Nanobody mutations at a helix-and-loop surface of CheR

A binder at this site on the chemotaxis protein methyltransferase CheR, from Burkholderiaceae, faced a chemically mixed surface. Charged and nonpolar side chains lay close together on helices and adjoining loops, and covering such a surface means displacing water without leaving polar groups unpaired.

The target sequence was: MLWTDRNVEADAERWRILVVDDNAASAEGLAAALSADGCDARYVLSGVDALQAIDGWVPHVVVLDISMPEHDGFATARVLRRISPTRNAGIIAFTALGEDYVRSKGLHAGFDGYCQKGNAPGVLVDLISRLVQVH

The starting nanobody, a VHH of 118 residues, was: EVQLVESGGGLVQAGGSLRLSCAASGSNFSRRLLRWYRQAPGKQRELVASIYQTGSTEYVDSVKGRFTISRDNAENTLYLQMNSLKPEDTAVYYCWDRLALGGRRQYWGQGTQVTVSS

Predicted complex (target, then binder):
Amino acid sequence: MLWTDRNVEADAERWRILVVDDNAASAEGLAAALSADGCDARYVLSGVDALQAIDGWVPHVVVLDISMPEHDGFATARVLRRISPTRNAGIIAFTALGEDYVRSKGLHAGFDGYCQKGNAPGVLVDLISRLVQVH
Amino acid sequence: EVQLVESGGGLVQAGGSLRLSCAASGSNFSRRLLRWYRQAPGKQRELVASIYQTGSTEYVDSVKGRFTISRDNAENTLYLQMNSLKPEDTAVYYCWDRLALGGRRQYWGQGTQVTVSS
């Protein structure tokens, strides 16, 4: 489900997608699945690592888990919205948490949408493809 | 490389129906975002309908409830069922294709003419 009208412009041959999730198997698996669909997908295991990963490689979309130790996905999204490289990136919550809870906090934190973990992989793909515009 | 070929256009009276088809070549049809566009004489090309990888659909308001977009991934074919046709639906209809994720490559068909007489 998308919550905003953000149009992310993709001027690159391959879209850059950053997966942020403290569960290494989940993060790696999702990045691999997205890469199999032709994008440049990378993963990190924390919000802090996300800030390092975007140096010299600015994602078009960040797929961001909410339930992470130390700095949750809401805190991470707020930081990503405040810094110049990622201010206009698409940010999608990818979490086991229910949509109503995530939406109540996620809009103010800067999320553009929500995908519950456990859905078919195509659901997230559809959300990303709606969010990114190609000129 | 993808090639798209539309068919099914023609002349029909107002209130009638037509079914457009778009045959696609190439691999990975099931991973594509697919759309129909139309262009009336002297107007800009406009989006009519979209169908996503999951089968989720979107329509422009002027065709909601009258047109149905669908895809057959086994036959590499996109369809547009057009019911309750109006003269204002007269246009050249184009199919359009892009990988759902990744890249700037988009493909267009040559178009098929739909003419709705009053």

All structures here were predicted, and every statement about binding came from computation on those models, not from experiment. Numbering runs sequentially along each chain, without an antibody scheme.

In the starting model, binder Arg31 in CDR1 formed a salt bridge with target Asp37. CDR2 lay along the target helix bearing Gly122, Asp126 and Arg130, while CDR3 reached target Glu13, Trp15 and their surroundings. Each candidate was made from, and compared with, the best design so far, called the parent. All mutations were in the binder.

1. The mutation p.Gly103Pro changed a CDR3 glycine whose backbone hydrogen-bonded to that of target Glu13. Predicted binding was weaker, and the model gave no reliable placement of the binder. Proline lacks an amide hydrogen and restricts backbone angles, either of which could have upset this pairing.

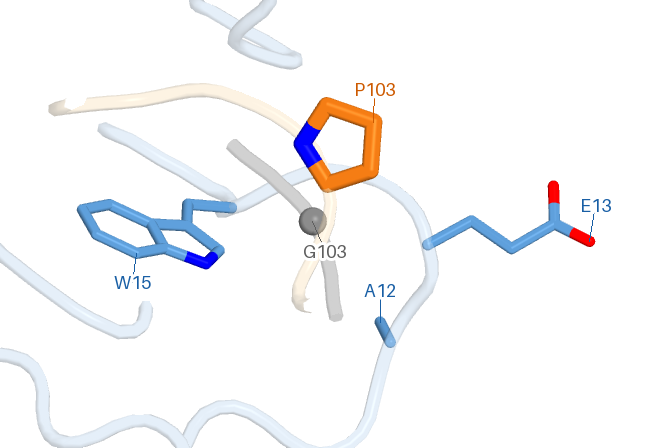
The site of p.Gly103Pro near target Ala12, Glu13 and Trp15, with the old side chain gray, the new one orange and target residues blue, as in all close-ups. Throughout, dashed lines are the polar contacts of just the one model drawn; the text follows the consensus of the predictions, so the two can differ.

2. This candidate combined p.Glu58Trp in CDR2 with p.Leu101His in CDR3. Glu58 had formed a salt bridge with target Arg130, and Leu101 had nestled among target Trp15, Asp37, Cys39, Val125 and Ile128. Predicted affinity fell sharply, with no dependable pose. Losing the charge pair or putting a polar ring in a largely nonpolar pocket might each have been responsible.

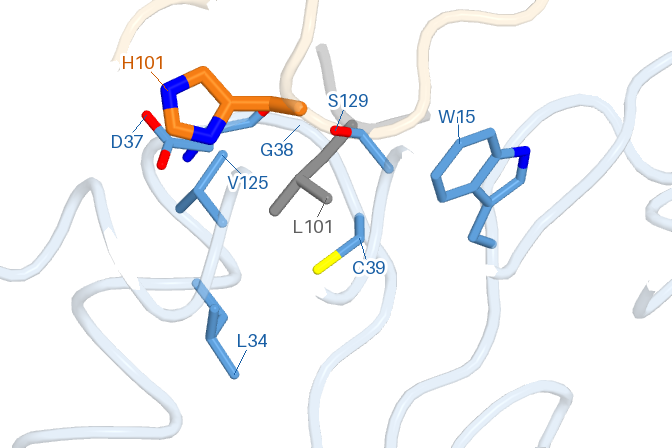
The p.Leu101His change, overlaid on the parent's pose, among target Trp15, Asp37, Cys39 and Val125.

3. Two CDR3 mutations, p.Ala100Lys and p.Arg105Tyr, came together. Ala100 had only grazed target Trp15, Val125 and Ser129, and Arg105 had no consistent partner. The modelled interaction got weaker, and the binder's position became uncertain. A long, charged lysine may have fitted poorly so near the target, though the tyrosine could also have contributed.

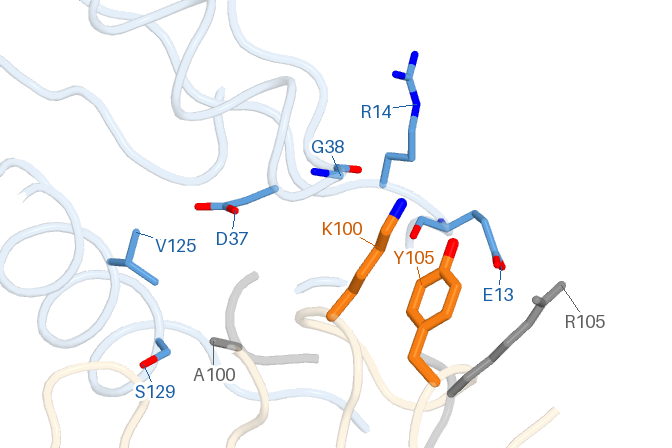
The p.Ala100Lys and p.Arg105Tyr changes, overlaid on the parent's pose, with target Glu13, Arg14, Val125 and Ser129.

4. In CDR2, p.Thr54Asn replaced a threonine that rested on target Gly122, Val123 and Asp126 and hydrogen-bonded to the aspartate. The candidate was predicted to bind far more weakly, and no trustworthy complex emerged. Asparagine can also form hydrogen bonds, but its longer amide probably could not stand in for a hydroxyl so close to the helix.

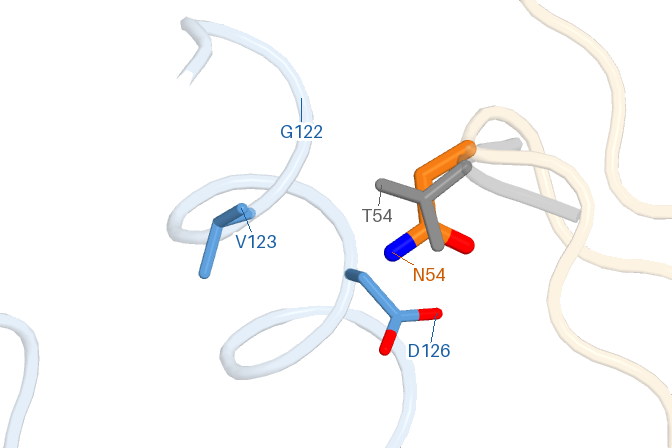
The p.Thr54Asn change beside target Gly122, Val123 and Asp126.

5. Next came p.Tyr52Phe in CDR2 with p.Gln106Ala in CDR3. Tyr52 had lain against target Asp126 and Arg130, while Gln106 had no lasting contact. Predicted binding was stronger, and this candidate became the parent. Phe52 kept the same packing, suggesting that the hydroxyl was dispensable. The backbones of binder Ala106 and Arg104 now hydrogen-bonded to that of target His135. Target Ser129 gained a hydrogen bond from binder Arg98 and contact with binder Leu101, although binder Ser56 lost its bond to target Arg130. CDR3 may have settled more closely, but neither mutation could be credited alone.

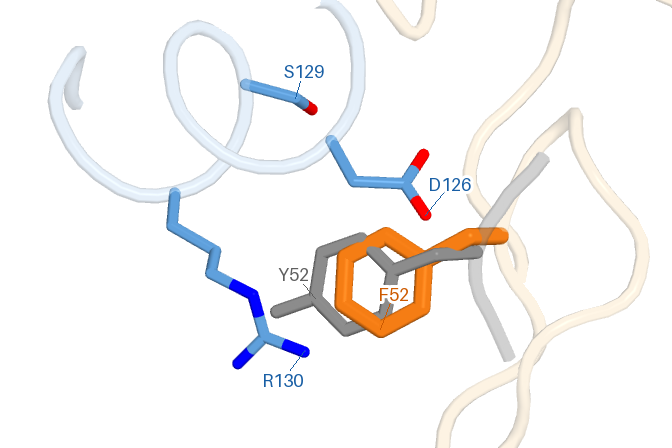
The p.Tyr52Phe change next to target Asp126, Ser129 and Arg130.

6. The CDR3 mutation p.Arg98Leu removed an arginine that touched target Val134 and hydrogen-bonded to the Ser129 side chain and the backbones of Ser129 and Val132. Predicted affinity fell. Leucine lay against target Trp15 and Val134 but could not make those bonds. Binder Ala100 also lost its backbone bond to target Ser129, and binder Leu101 its contact with target Ile128 and Ser129. New CDR2 contacts with target Asp126 and Ser129 did not compensate, suggesting that the guanidinium group had helped seat CDR3.

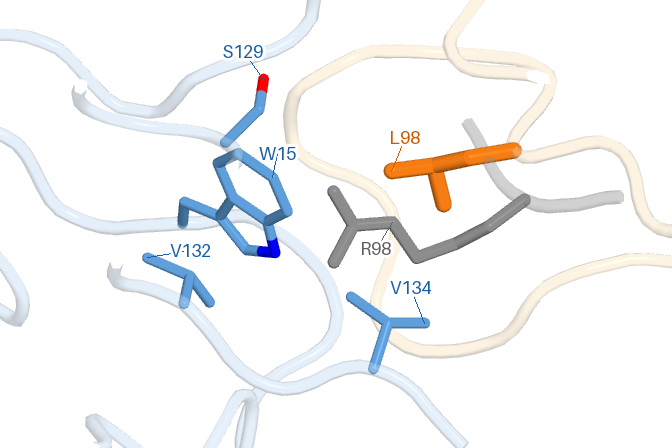
The p.Arg98Leu change among target Trp15, Ser129, Val132 and Val134.

7. Here p.Phe52Leu accompanied p.Ala100Ile. The Phe52 ring had covered target Asp126 and Arg130, and the Ala100 backbone had hydrogen-bonded to target Ser129. The modelled interaction got much weaker, leaving no credible pose. Loss of the flat ring and crowding by a branched isoleucine were both plausible causes, and could not be separated.

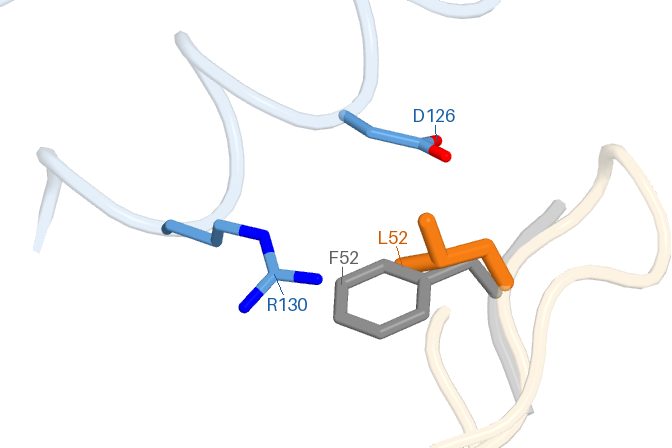
The p.Phe52Leu change, overlaid on the parent's pose, beside target Asp126 and Arg130.

8. The CDR1 mutation p.Leu33Ser was paired with p.Arg98Asp. Leu33 had just brushed target Ser129, whereas Arg98 bonded to target Ser129 and Val132 and leaned on Val134. Predicted binding was far weaker, and the binder could not be placed with confidence. A short carboxylate cannot donate hydrogen bonds to backbone carbonyls as arginine does, which may explain the loss, although the serine's share was unknown.

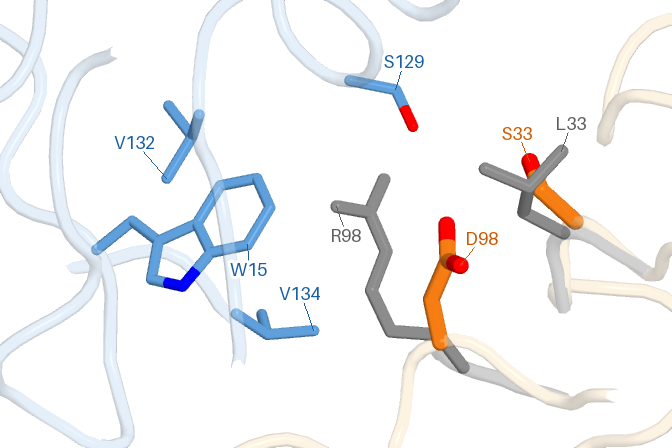
The p.Arg98Asp and p.Leu33Ser changes, overlaid on the parent's pose, with target Trp15, Ser129, Val132 and Val134.

9. Serines were introduced by p.Thr54Ser and p.Arg104Ser. Thr54 had contacted target Gly122 and hydrogen-bonded to Asp126, against which it also rested. In CDR3, Arg104 had stretched along target Asp11, Ala12 and Glu13, with a backbone bond to His135. This candidate was predicted to bind more tightly and took over as parent. Ser54 kept the Gly122 contact and the Asp126 bond, while Ser104 exchanged the arginine's contacts for a hydrogen bond to target Glu13. Small hydroxyl side chains may have satisfied these carboxylates with less crowding, but the gain belonged to the pair.

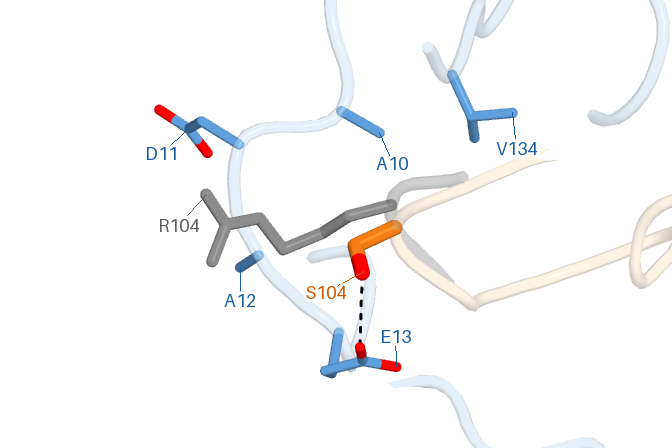
The p.Arg104Ser change near target Asp11, Ala12 and Glu13.

10. With p.Gln53Phe, an aromatic ring replaced a CDR2 glutamine that had only skimmed target Val125 and Asp126. Predicted affinity rose, and the mutation was carried forward in the new parent. Phe53 lay on target Gly122 and Val125, and its backbone hydrogen-bonded to Asp126. Glycine leaves a helix surface open, and the ring probably buried that spot together with the nearby valine.

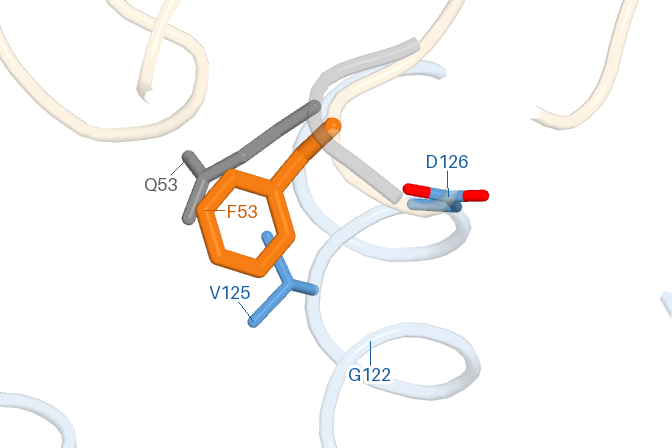
The p.Gln53Phe change against target Gly122, Val125 and Asp126.

11. On its own, p.Leu101Asn altered the leucine lodged among target Trp15, Asp37, Cys39, Val125 and Ile128. The modelled interaction got much weaker, with no convincing pose. Asparagine is close to leucine in size, so the likely trouble was polarity: an amide would give up its water without finding enough partners in this pocket.

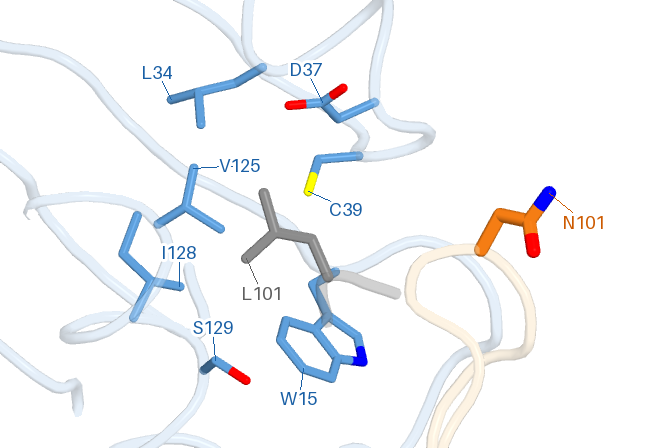
The p.Leu101Asn change, overlaid on the parent's pose, among target Trp15, Cys39, Val125 and Ile128.

12. The CDR1 mutation p.Asn28Ile, at a residue with no regular target contact, was combined with p.Leu101Asn at the pocket leucine. Predicted affinity dropped steeply, and the pose was again unreliable. Asn101 alone had been enough for such a loss, so little could be learned about Ile28.

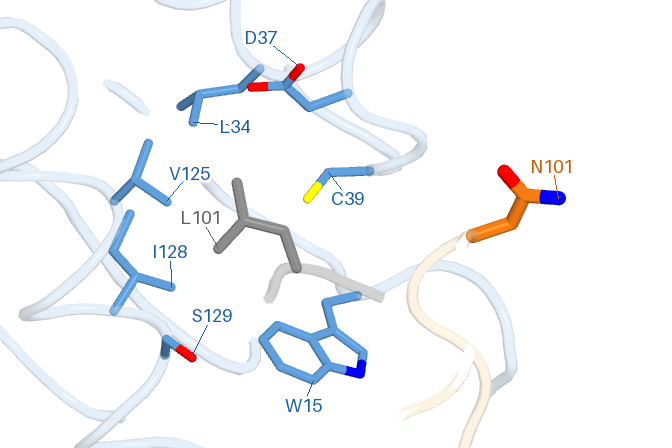
The p.Leu101Asn change from this pair, overlaid on the parent's pose, near target Trp15, Asp37 and Val125.

13. Another CDR1 residue without a persistent contact was changed by p.Ser30Pro, alongside p.Leu101Asn in the pocket by target Trp15. This candidate was predicted to bind much more weakly and had no well-defined placement. Any stiffening of CDR1 by proline evidently did not make up for the missing leucine.

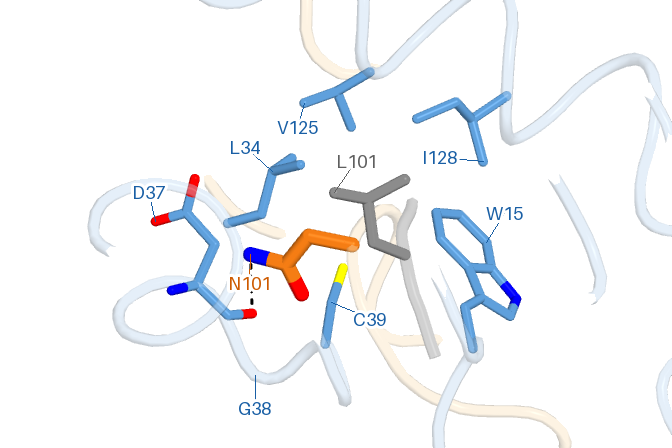
The p.Leu101Asn change with target Trp15, Leu34, Cys39 and Ile128.

14. Within CDR3, p.Arg98Val joined p.Leu101Asn. Arg98 had lain against target Trp15 and Val134 and bonded to Ser129 and Val132, while Leu101 occupied the neighboring pocket. Predicted binding was far weaker, without a reliable complex. Valine could not supply the arginine's hydrogen bonds, but the asparagine masked whatever that cost.

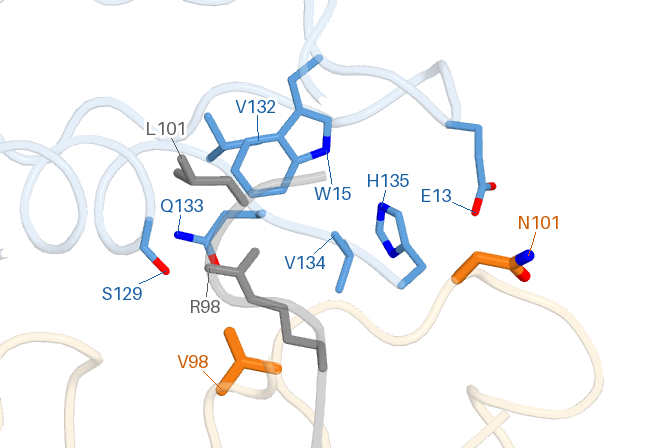
The p.Leu101Asn and p.Arg98Val changes, overlaid on the parent's pose, with target Trp15, Ser129, Val132 and Val134.

15. The mutation p.Arg32Met removed a charge from a CDR1 residue that had no stable contact with the target. Predicted affinity fell. Methionine found no steady partner either, so the contacts did not explain the result.

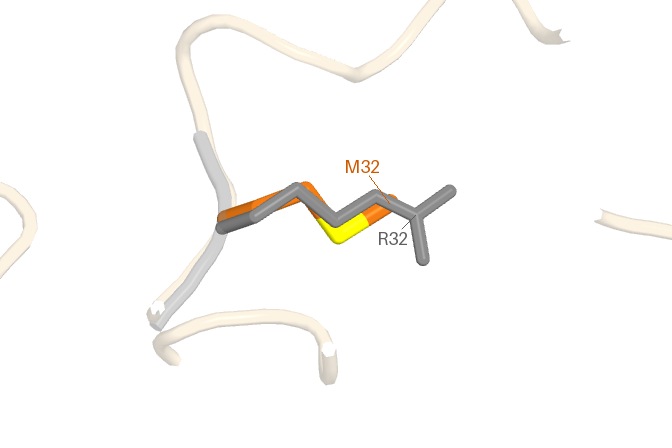
The p.Arg32Met change, with no target residue close enough to be drawn.

16. With p.Phe52Ile, an aliphatic side chain replaced the ring lying on target Asp126 and Arg130. The modelled interaction got far weaker, and the binder's placement was uncertain. Tyrosine and phenylalanine had both fitted here, whereas isoleucine and the earlier leucine-containing pair had not. A flat aromatic face against the arginine therefore seemed to matter more than hydrophobicity alone.

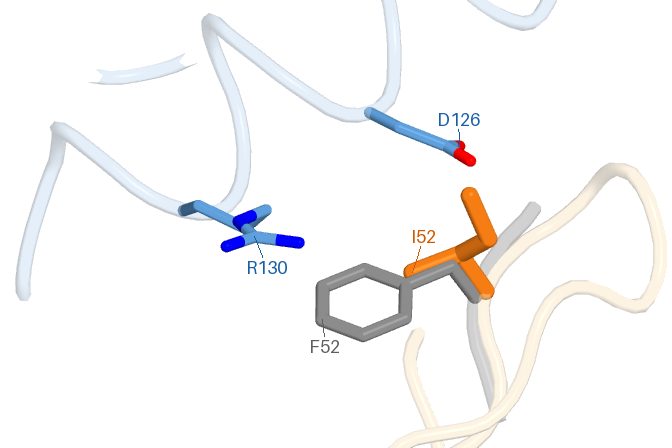
The p.Phe52Ile change, overlaid on the parent's pose, beside target Asp126 and Arg130.

17. The mutation p.Ser54Thr restored the starting residue. In the parent, Ser54 touched target Gly122 and hydrogen-bonded to Asp126 through both side chain and backbone. Predicted binding was much weaker. Threonine kept the Gly122 contact and a hydrogen bond to Asp126, and pressed against that aspartate, but the backbone bond was gone. Since threonine had been tolerated earlier, its extra methyl group may have become awkward once Phe53 lay next door.

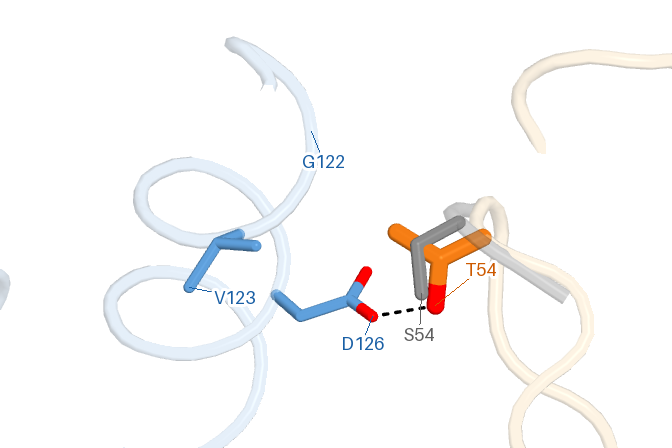
The p.Ser54Thr change beside target Gly122, Val123 and Asp126.

The best design overall was candidate 10, carrying p.Tyr52Phe, p.Gln53Phe, p.Thr54Ser, p.Arg104Ser and p.Gln106Ala. It was predicted to bind far more tightly than the starting nanobody, with a confidently modelled interface.

Its sequence was: EVQLVESGGGLVQAGGSLRLSCAASGSNFSRRLLRWYRQAPGKQRELVASIFFSGSTEYVDSVKGRFTISRDNAENTLYLQMNSLKPEDTAVYYCWDRLALGGSRAYWGQGTQVTVSS

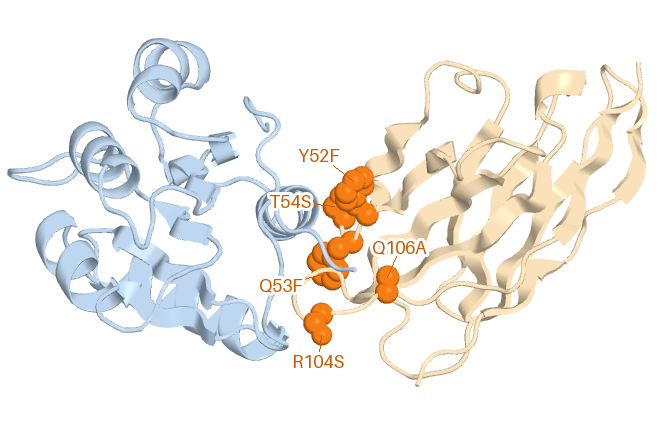
The whole final complex, with the target pale blue, the binder pale orange and side chains that differ from the start as orange spheres.

Along the target helix, the predictions favored an aromatic ring at binder position 52 over target Asp126 and Arg130, a phenylalanine at 53 over target Gly122 and Val125, and a small hydroxyl side chain at 54 bonding to target Asp126. In CDR3 they favored a nonpolar leucine at 101 in the pocket lined by target Trp15, Cys39, Val125 and Ile128, and an arginine at 98 bonding to target Ser129 and Val132. Binder Ala100 and Gly103 supplied backbone bonds, and Ser104 bonded to target Glu13, although Ser104 and Ala106 were each introduced only in pairs. Salt bridges from binder Arg31 to target Asp37 and from binder Glu58 to target Arg130 persisted, but neither was tested alone.

The predictions argued against a polar residue at binder position 101, a branched aliphatic one at 52, anything larger than serine at 54 beside Phe53, proline at 103, and loss of the arginine at 98 or, for unclear reasons, at 32. Bulk at 100 was suspect but never isolated. Overall, they favored a binder that covered the nonpolar patches closely while keeping well-placed hydrogen bonds around them.